The starting design was a 119-residue nanobody, modelled with its three CDRs and part of its framework lying against a helical face of a GreA/GreB family elongation factor from Pseudomonadota.

Target: MSNESYQRPPIIVAEHEHERLTGLALSALDHTPGAVDLFAELSRAATMKTLPETVVSVGSVATFEFDGSFYRDYELVDPHRADIAQRRISVLTPVGAMLLGLSEGQSIGWVGPDERAHRVVVERVRPRGVNTNAAAT

Starting nanobody: QVQLQESGGGLVQAGGSLRLSCAASGSISAFAVMGWYRQAPGKLRELVAAITENGTKYYADSVKGRFTISRDNAKNTVYLQMNSLKAEDTAVYYCNAINLVSGRVTKYWGQGTQVTVSS

Co-folded model of the target and the binder:
């Protein structure tokens, strides 16, 4: 057993989002690989009515490292809004699911379906609904 | 060796009710999710309802307000109360359970039980 499989940090998800995202993951379990990852993370998450702005949620813009590569200002989104070329990552992807509920400075490791270890480190999180063009101006 | 056993299917007139049950055996731990899928002839299998160990419930839009899912964690059993049945509910209903351990997922399926709604 790798040490990364048993050292996942606590994560926090808003109560309303926890219910919504659990339904999303359950509806996709048969045909979307990230749905299993999302459900697993939601099953262990703590919930709060209101999250600190430094916690990744759907709509957050995060800067993170994934397996040693740097990703700046990526928005976590529902699947229908996904577009990696526009820096929007679906919560129904393995990376998107593992970002959910992490705080600035936290990291998480997992073993993917390819049997390879993966790791994400969250460096910065911007508030829900804020992006470089819409809210930060 | 987890086994899922459905019961409670059958023939019922439109507007009637059925209660499906699914008991899991061979597991020493509670399942993270238990639920029901259905498949009508010539159609893809669809999720009908699911319930997590913590009691969070999901229903397909087509059954909301008519079906109620519940579970007994001590018995590893899930139930589907199906009221106001319509001909469109005719399908084979499959029990599903999901075990999660350290991010690893194992899915289990029952053999299915036929529900037929006559008009």
């Amino acid at each position: 057993m790798s040490n990364e499989s048993y050292q996942r940090p606590p994560i926090i998800v808003a109560e309303h989002e926890h219910e919504r995202l659990t339904g999303l993951a359950l509806s996709a379990l048969d045909h979307t690989p990230g749905a299993v990852d999302l459900f697993a993370e939601l099953s262990r998450a703590a919930t709060m009515k209101t999250l600190p702005e430094t916690v990744v949620s759907v709509g957050s813009v995060a800067t993170f490292e994934f397996d040693g590569s740097f990703y700046r200002d990526y928005e976590l989104v529902d699947p229908h809004r996904a577009d990696i070329a526009q820096r929007r990552i679906s919560v129904l992807t393995p990376v998107g699911a593992m970002l959910l509920g992490l705080s600035e400075g936290q990291s998480i490791g997992w073993v993917g379906p390819d049997e390879r270890a993966h790791r994400v480190v969250v460096e910065r999180v911007r508030p829900r609904g804020v992006n470089t063009n819409a809210a930060a101006t | 060796q987890v086994q899922l056993q459905e019961s409670g299917g059958g023939l019922v007139q439109a507007g009637g009710s059925l209660r499906l049950s699914c008991a899991a055996s061979g597991s020493i731990s509670a399942f993270a999710v238990m639920g029901w899928y259905r498949q009508a002839p010539g159609k893809l299998r669809e999720l009908v309802a699911a319930i997590t160990e913590n009691g969070t419930k999901y229903y397909a839009d087509s059954v909301k307000g008519r079906f109620t899912i519940s579970r007994d964690n001590a018995k590893n059993t899930v139930y589907l109360q199906m009221n106001s049945l319509k001909a469109e509910d005719t399908a084979v209903y499959y029990c599903n359970a999901i075990n999660l351990v350290s991010g690893r997922v194992t899915k289990y399926w029952g053999q299915g039980t036929q529900v037929t709604v006559s008009s």

Residues are numbered sequentially along each chain, without an antibody numbering scheme. All structures and binding outcomes here were computed by a structure prediction model, and none was measured.

The target's F39 was surrounded by the binder's A32, V33, T52 and L100, with L100 also reaching target A40. Binder V33 and L47 lay against target L26, while binder T56, Y58 and V105 met target T22, G23 and V36, respectively. The binder's R45 and K107 formed salt bridges with target D30, against which binder Y37 also rested.

Round 1 combined Y to N at position 58 with L to F at position 100, and the variant came out behind the starting design in the prediction. Y58, in CDR2, had covered target G23, and L100, in CDR3, had fitted against target F39 and A40. The variant could not be placed with confidence, so its new contacts were unknown. Losing one ring or crowding in another could each have cost it.

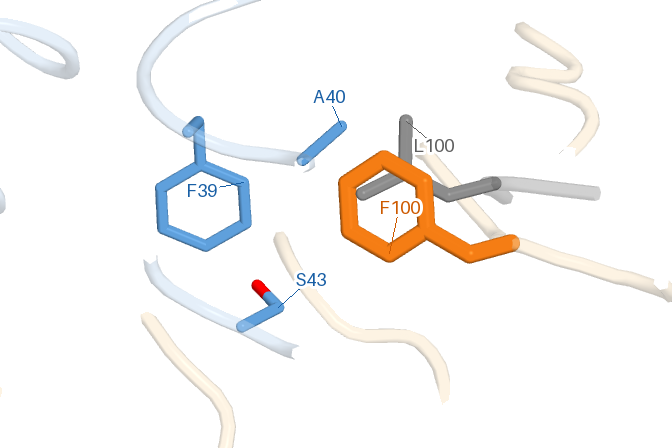
L to F at position 100 near target F39, A40 and S43, with the old side chain in gray, the new one in orange and target residues in blue. These views use one predicted model apiece and draw its polar contacts as dashes; a bond that most other predictions lack is treated as absent in the text.

Round 2 changed S to Y at position 102 and left the score about level. Neither side chain made a lasting contact from this CDR3 position, so the added ring apparently found nothing to hold. The starting design remained the current lead.

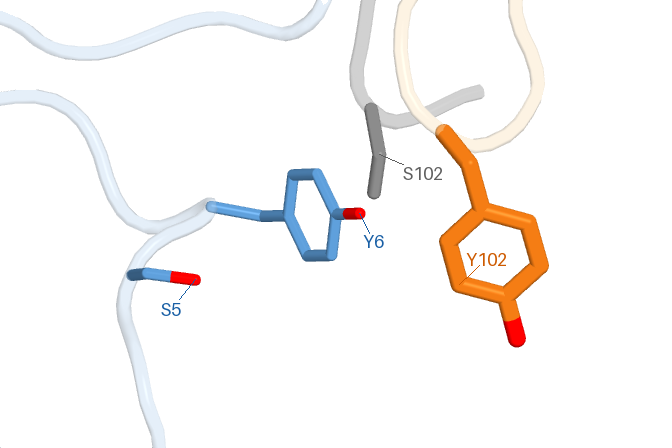
S to Y at position 102, with target S5 and Y6.

In round 3, Y to R at position 58 and G to K at position 103 gave a variant that was inferior by the score. It had no dependable pose. Arginine replaced the flat ring over target G23, and lysine put a positive charge where glycine had grazed target R8. Repulsion there was plausible, but the edits were not separated.

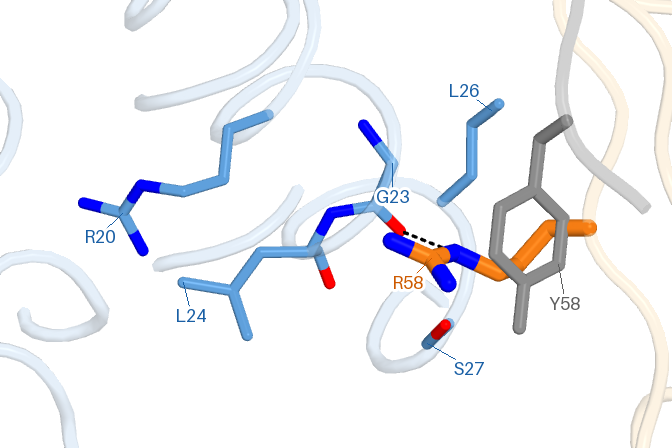
Y to R at position 58, with target R20, G23, L24, L26 and S27.

Round 4 tried I to E at position 98, which was expected to be a much weaker binder. I98, in CDR3, had only brushed target L29, and the variant had no reliable placement. A carboxylate beside a leucine may have paid for shedding its water without finding a polar partner.

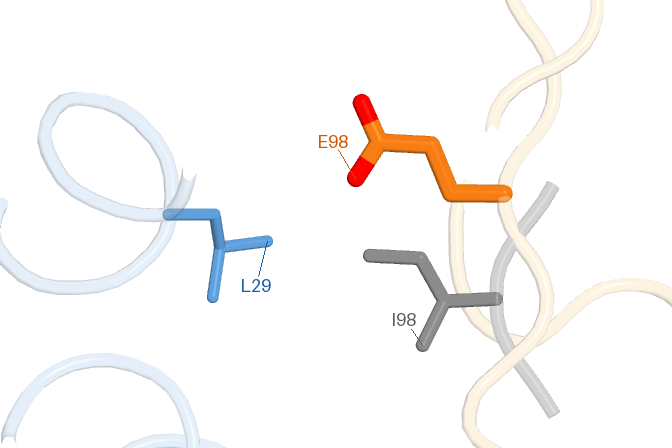
I to E at position 98, beside target L29.

Round 5 made the gentler edit of I to V at position 98, and it came out behind in the prediction. Again the pose was uncertain. Valine keeps isoleucine's branching and hydrophobicity but is a carbon shorter, which suggested that reach toward target L29 mattered as well as the absence of charge.

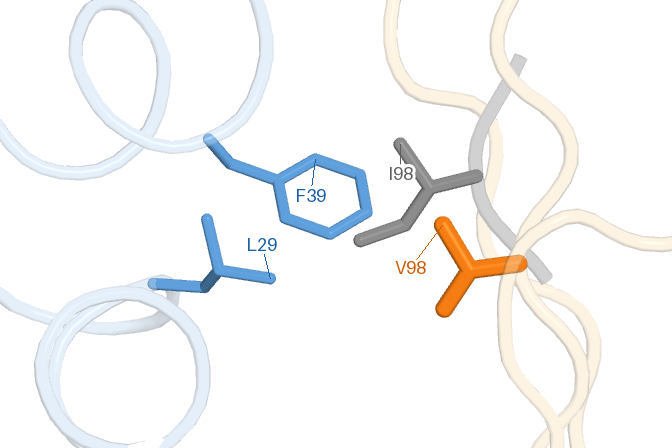
I to V at position 98, with target L29 and F39.

Round 6 brought together T to A at position 56, L to V at position 100 and G to T at position 103. The result was far inferior by the score, with no trustworthy pose. The binder side chains facing target T22 and the F39 and A40 patch had both been shortened, and a flexible glycine had become a branched residue. Any of these could have contributed.

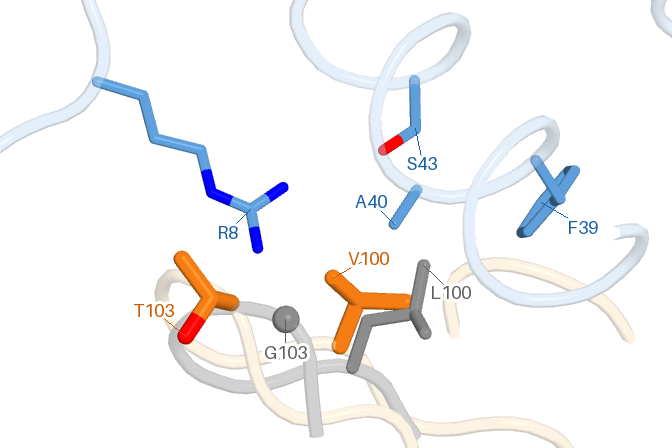
G to T at position 103 and L to V at position 100, with target R8, F39, A40 and S43.

With V to I at position 33, Y to H at position 58 and R to Y at position 104, round 7 produced a predicted weaker binder. V33, in CDR1, had sat between target L26 and F39, where extra bulk might have been awkward, and histidine offered target G23 a smaller, more polar ring. R104 had held no regular contact. Without a settled pose, the cause stayed open.

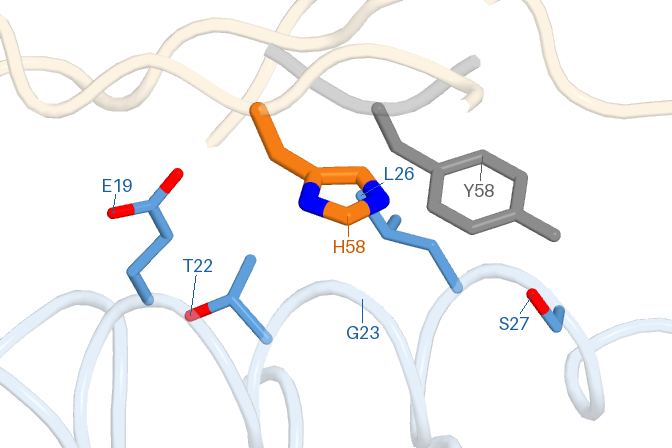
Y to H at position 58, with target E19, T22, G23, L26 and S27.

Round 8 paired N to Y at position 54 with L to A at position 100 and came out far behind in the prediction. N54, in CDR2, had not engaged the target consistently, whereas alanine removed most of the side chain that met target F39 and A40. That lost packing was the likelier explanation, though it was not isolated and the variant's placement was unresolved.

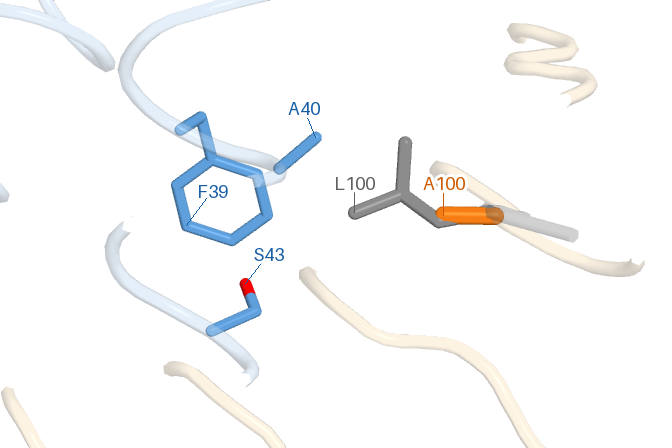
L to A at position 100, with the variant laid onto the earlier design's pose near target F39, A40 and S43.

Round 9 introduced V to K at position 33 and T to N at position 52, and the pair was inferior by the score. Both original residues had pressed against target F39, and V33 against L26 too. No credible pose emerged. A charge and an amide probably suited this oily surface less well than the methyl groups they replaced.

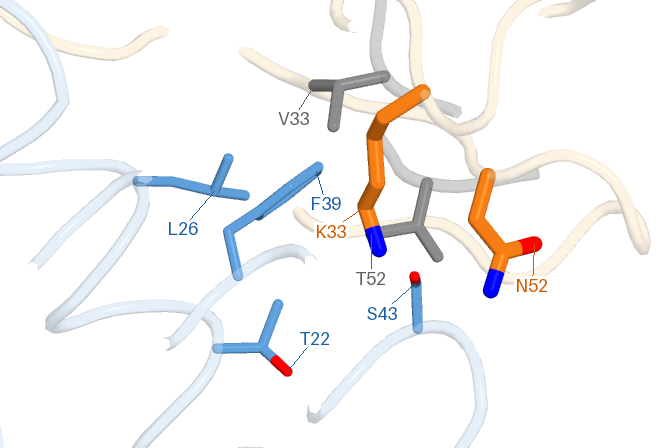
V to K at position 33 and T to N at position 52, with target T22, L26, F39 and S43.

Round 10 changed K to G at position 107, and this variant was expected to be a stronger binder. The CDR3 lysine had made a salt bridge with target D30 and a hydrogen bond to the backbone of target L29, and glycine kept neither. Elsewhere, binder Y37 gained a hydrogen bond to the backbone of target L26, and binder Y58 spread onto target T22 and L26, while binder L100 left target A40. Removing the long side chain may have let the nanobody settle more favorably on the helix, outweighing the lost ion pair. This became the current lead.

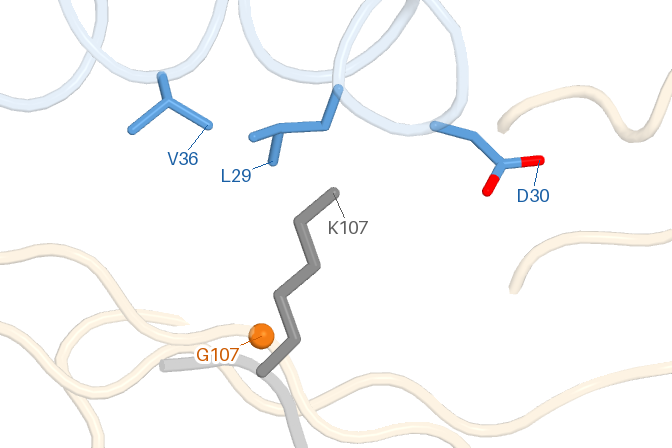
K to G at position 107, with target L29, D30 and V36.

Round 11 added Y to N at position 58 and I to T at position 98, and fell far behind the current lead in the prediction. In that lead, Y58 lay across target E19, T22, G23 and L26, and I98 against target L29 and F39. Both edits swapped a broad packing surface for something smaller and more polar, which may be why no convincing pose remained.

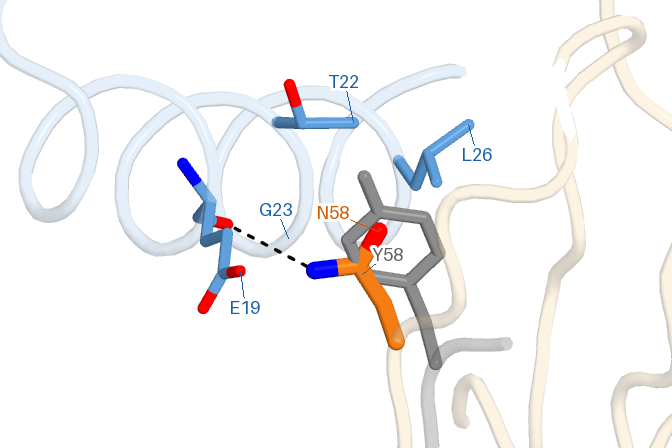
Y to N at position 58, with target E19, T22, G23 and L26.

Round 12 tested Y to H at position 58 alone, and it was inferior by the score. Histidine still met target E19, T22 and L26 but no longer covered G23. New contacts from binder A50 to target L26, binder L100 to target A40 and the binder's G103 backbone to target R8 did not compensate. Glycine leaves a shallow hollow on a helix, and tyrosine's larger ring seemed to cover this one better.

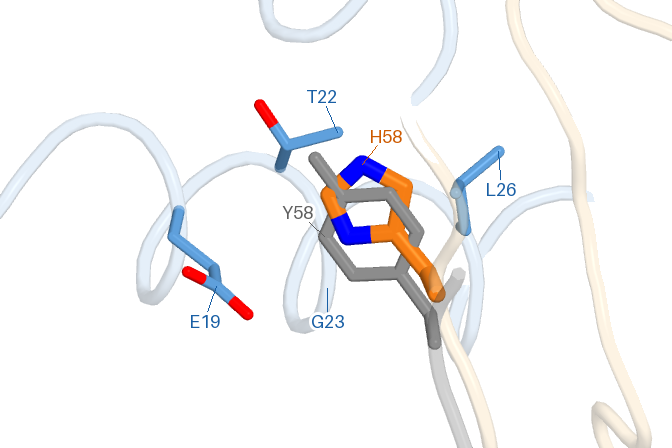
Y to H at position 58, shown against target E19, T22, G23 and L26.

Round 13 made the edits V to I at position 33 and V to L at position 105, giving a much weaker binder in the prediction. V33 had fitted against target L26 and F39, and V105, in CDR3, against target V36, F39 and A40. The variant could not be positioned reliably. Both edits kept the hydrophobic character but added a carbon, so crowding around F39 was a reasonable inference.

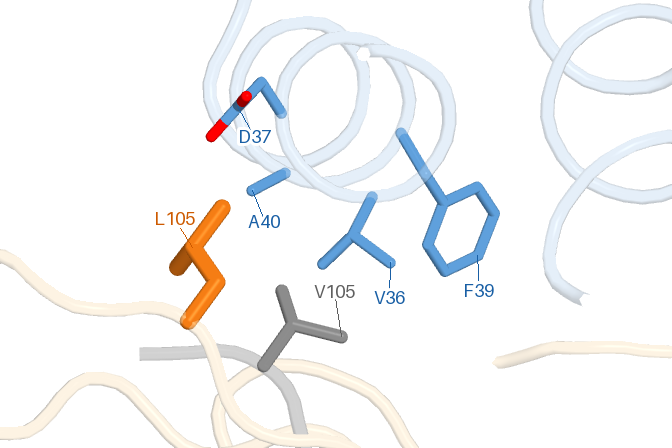
V to L at position 105, with target V36, D37, F39 and A40.

Round 14 combined A to V at position 32, T to R at position 56 and G to L at position 103, and proved superior by the score. In the current lead, A32 and T56 had lacked persistent contacts, and G103 had only skimmed target A40. Now V32 reached target F39, and R56 formed a salt bridge with target E19. L103 nestled among target Y6 and Q7 in a loop and G109, W110 and V111 in a strand, and its backbone hydrogen-bonded to target R8 and to the backbone of V111.

The pose shifted too. Binder Y37, A50 and I98 gained target L29, L26 and V36, respectively, while binder V33, L47 and Y58 let go of target L26, S27 and G23. The leucine's anchorage in a new patch was the most conspicuous change, but no edit could be credited separately. All three were carried forward in the current lead.

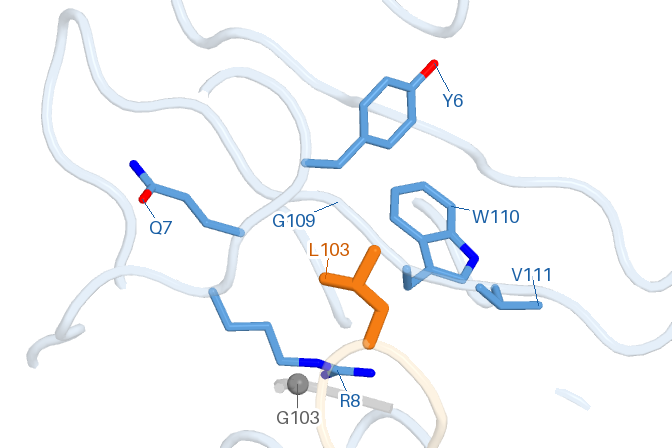
G to L at position 103, with the old binder laid onto the new pose beside target Y6, Q7, R8, G109, W110 and V111.

In round 15, I to T at position 28 and S to G at position 102 came out ahead in the prediction. Position 28, in CDR1, stayed clear of regular contact, and position 102 merely grazed target R8 before and after, so contacts did not explain the gain. Glycine might have eased the turn next to binder L103. Both edits joined the current lead.

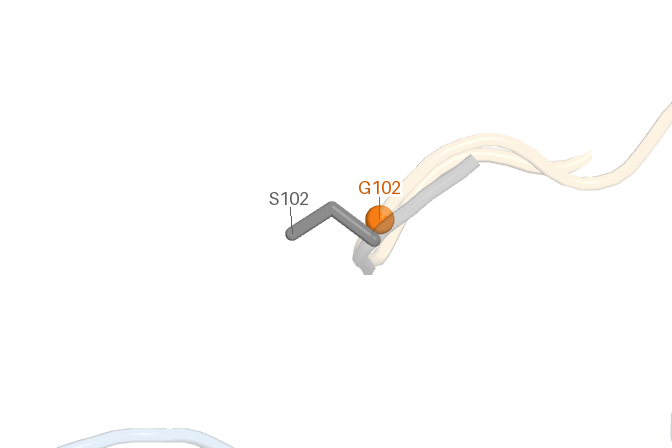
S to G at position 102, with no target residue close enough to be drawn.

Round 16 tried V to A at position 33, N to D at position 96 and L to F at position 103, and was expected to bind far more weakly. A33 still met target F39, and D96, like N96, just touched target L29. F103 kept target Y6 and the backbone hydrogen bond to R8, but lost Q7 and all contact with the G109 to V111 strand. The rigid ring probably fitted poorly where leucine had sat, although the other edits may have shared the blame.

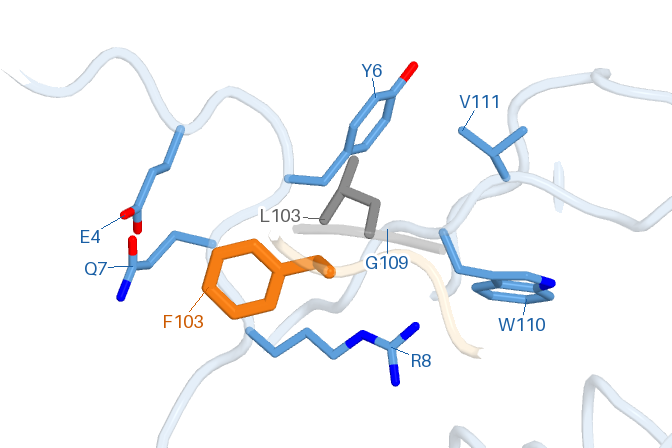
L to F at position 103, with target Y6, Q7, R8, G109, W110 and V111.

Round 17 changed N to Q at position 96, with essentially no change in the score. The longer CDR3 side chain turned a glancing touch on target L29 into real packing, but an amide against a leucine evidently added little. The edit was not kept.

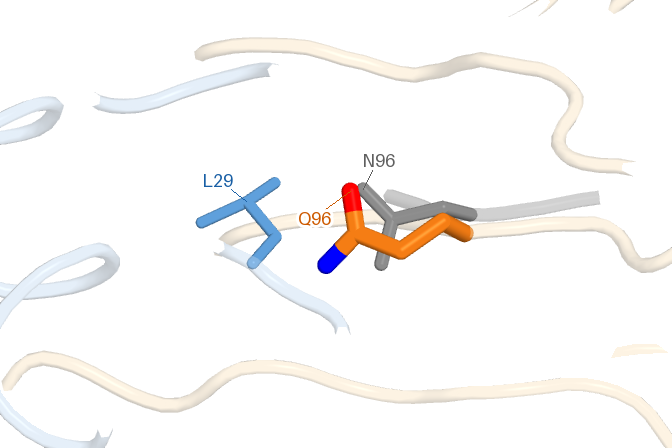
N to Q at position 96, beside target L29.

The best design overall was that of round 15, far superior to the start by the score and with a confidently predicted interface. It carried T28, V32, R56, G102, L103 and G107.

Final nanobody: QVQLQESGGGLVQAGGSLRLSCAASGSTSAFVVMGWYRQAPGKLRELVAAITENGRKYYADSVKGRFTISRDNAKNTVYLQMNSLKAEDTAVYYCNAINLVGLRVTGYWGQGTQVTVSS

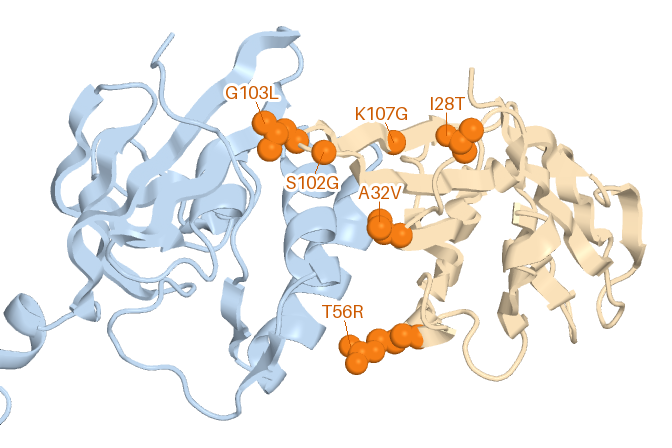
The whole final complex, with the target in pale blue, the binder in pale orange and side chains that differ from the start as orange spheres.

The predictions favored closely fitted hydrophobic side chains on the target's helical face. In the final model, binder V32, V33 and I98 met target F39, I98 also met L29, and binder V105 covered target V36 and A40. Binder A50 and Y58 lay on target L26, with Y58 extending to T22. The framework contributed through Y37 on target L26 and L29, the binder's W109 on L29 and D30, and the salt bridge from R45 to D30.

The predictions also favored a CDR3 that reached the target's loop and strand. Binder L103 supplied aliphatic packing and backbone hydrogen bonds there, flanked by L100 on target R8 and by R104, which lay on target V111 and paired with E115. The salt bridge from binder R56 was not among the final contacts. At binder position 107, glycine was preferred to lysine despite the lost polar bonds.

The clearest things to avoid, on the evidence of single edits, were a shorter or charged residue at binder position 98 and histidine in place of Y58. Combined edits argued more tentatively against resizing binder V33, L100 or V105, putting polar groups against target F39, or placing an aromatic ring at binder position 103.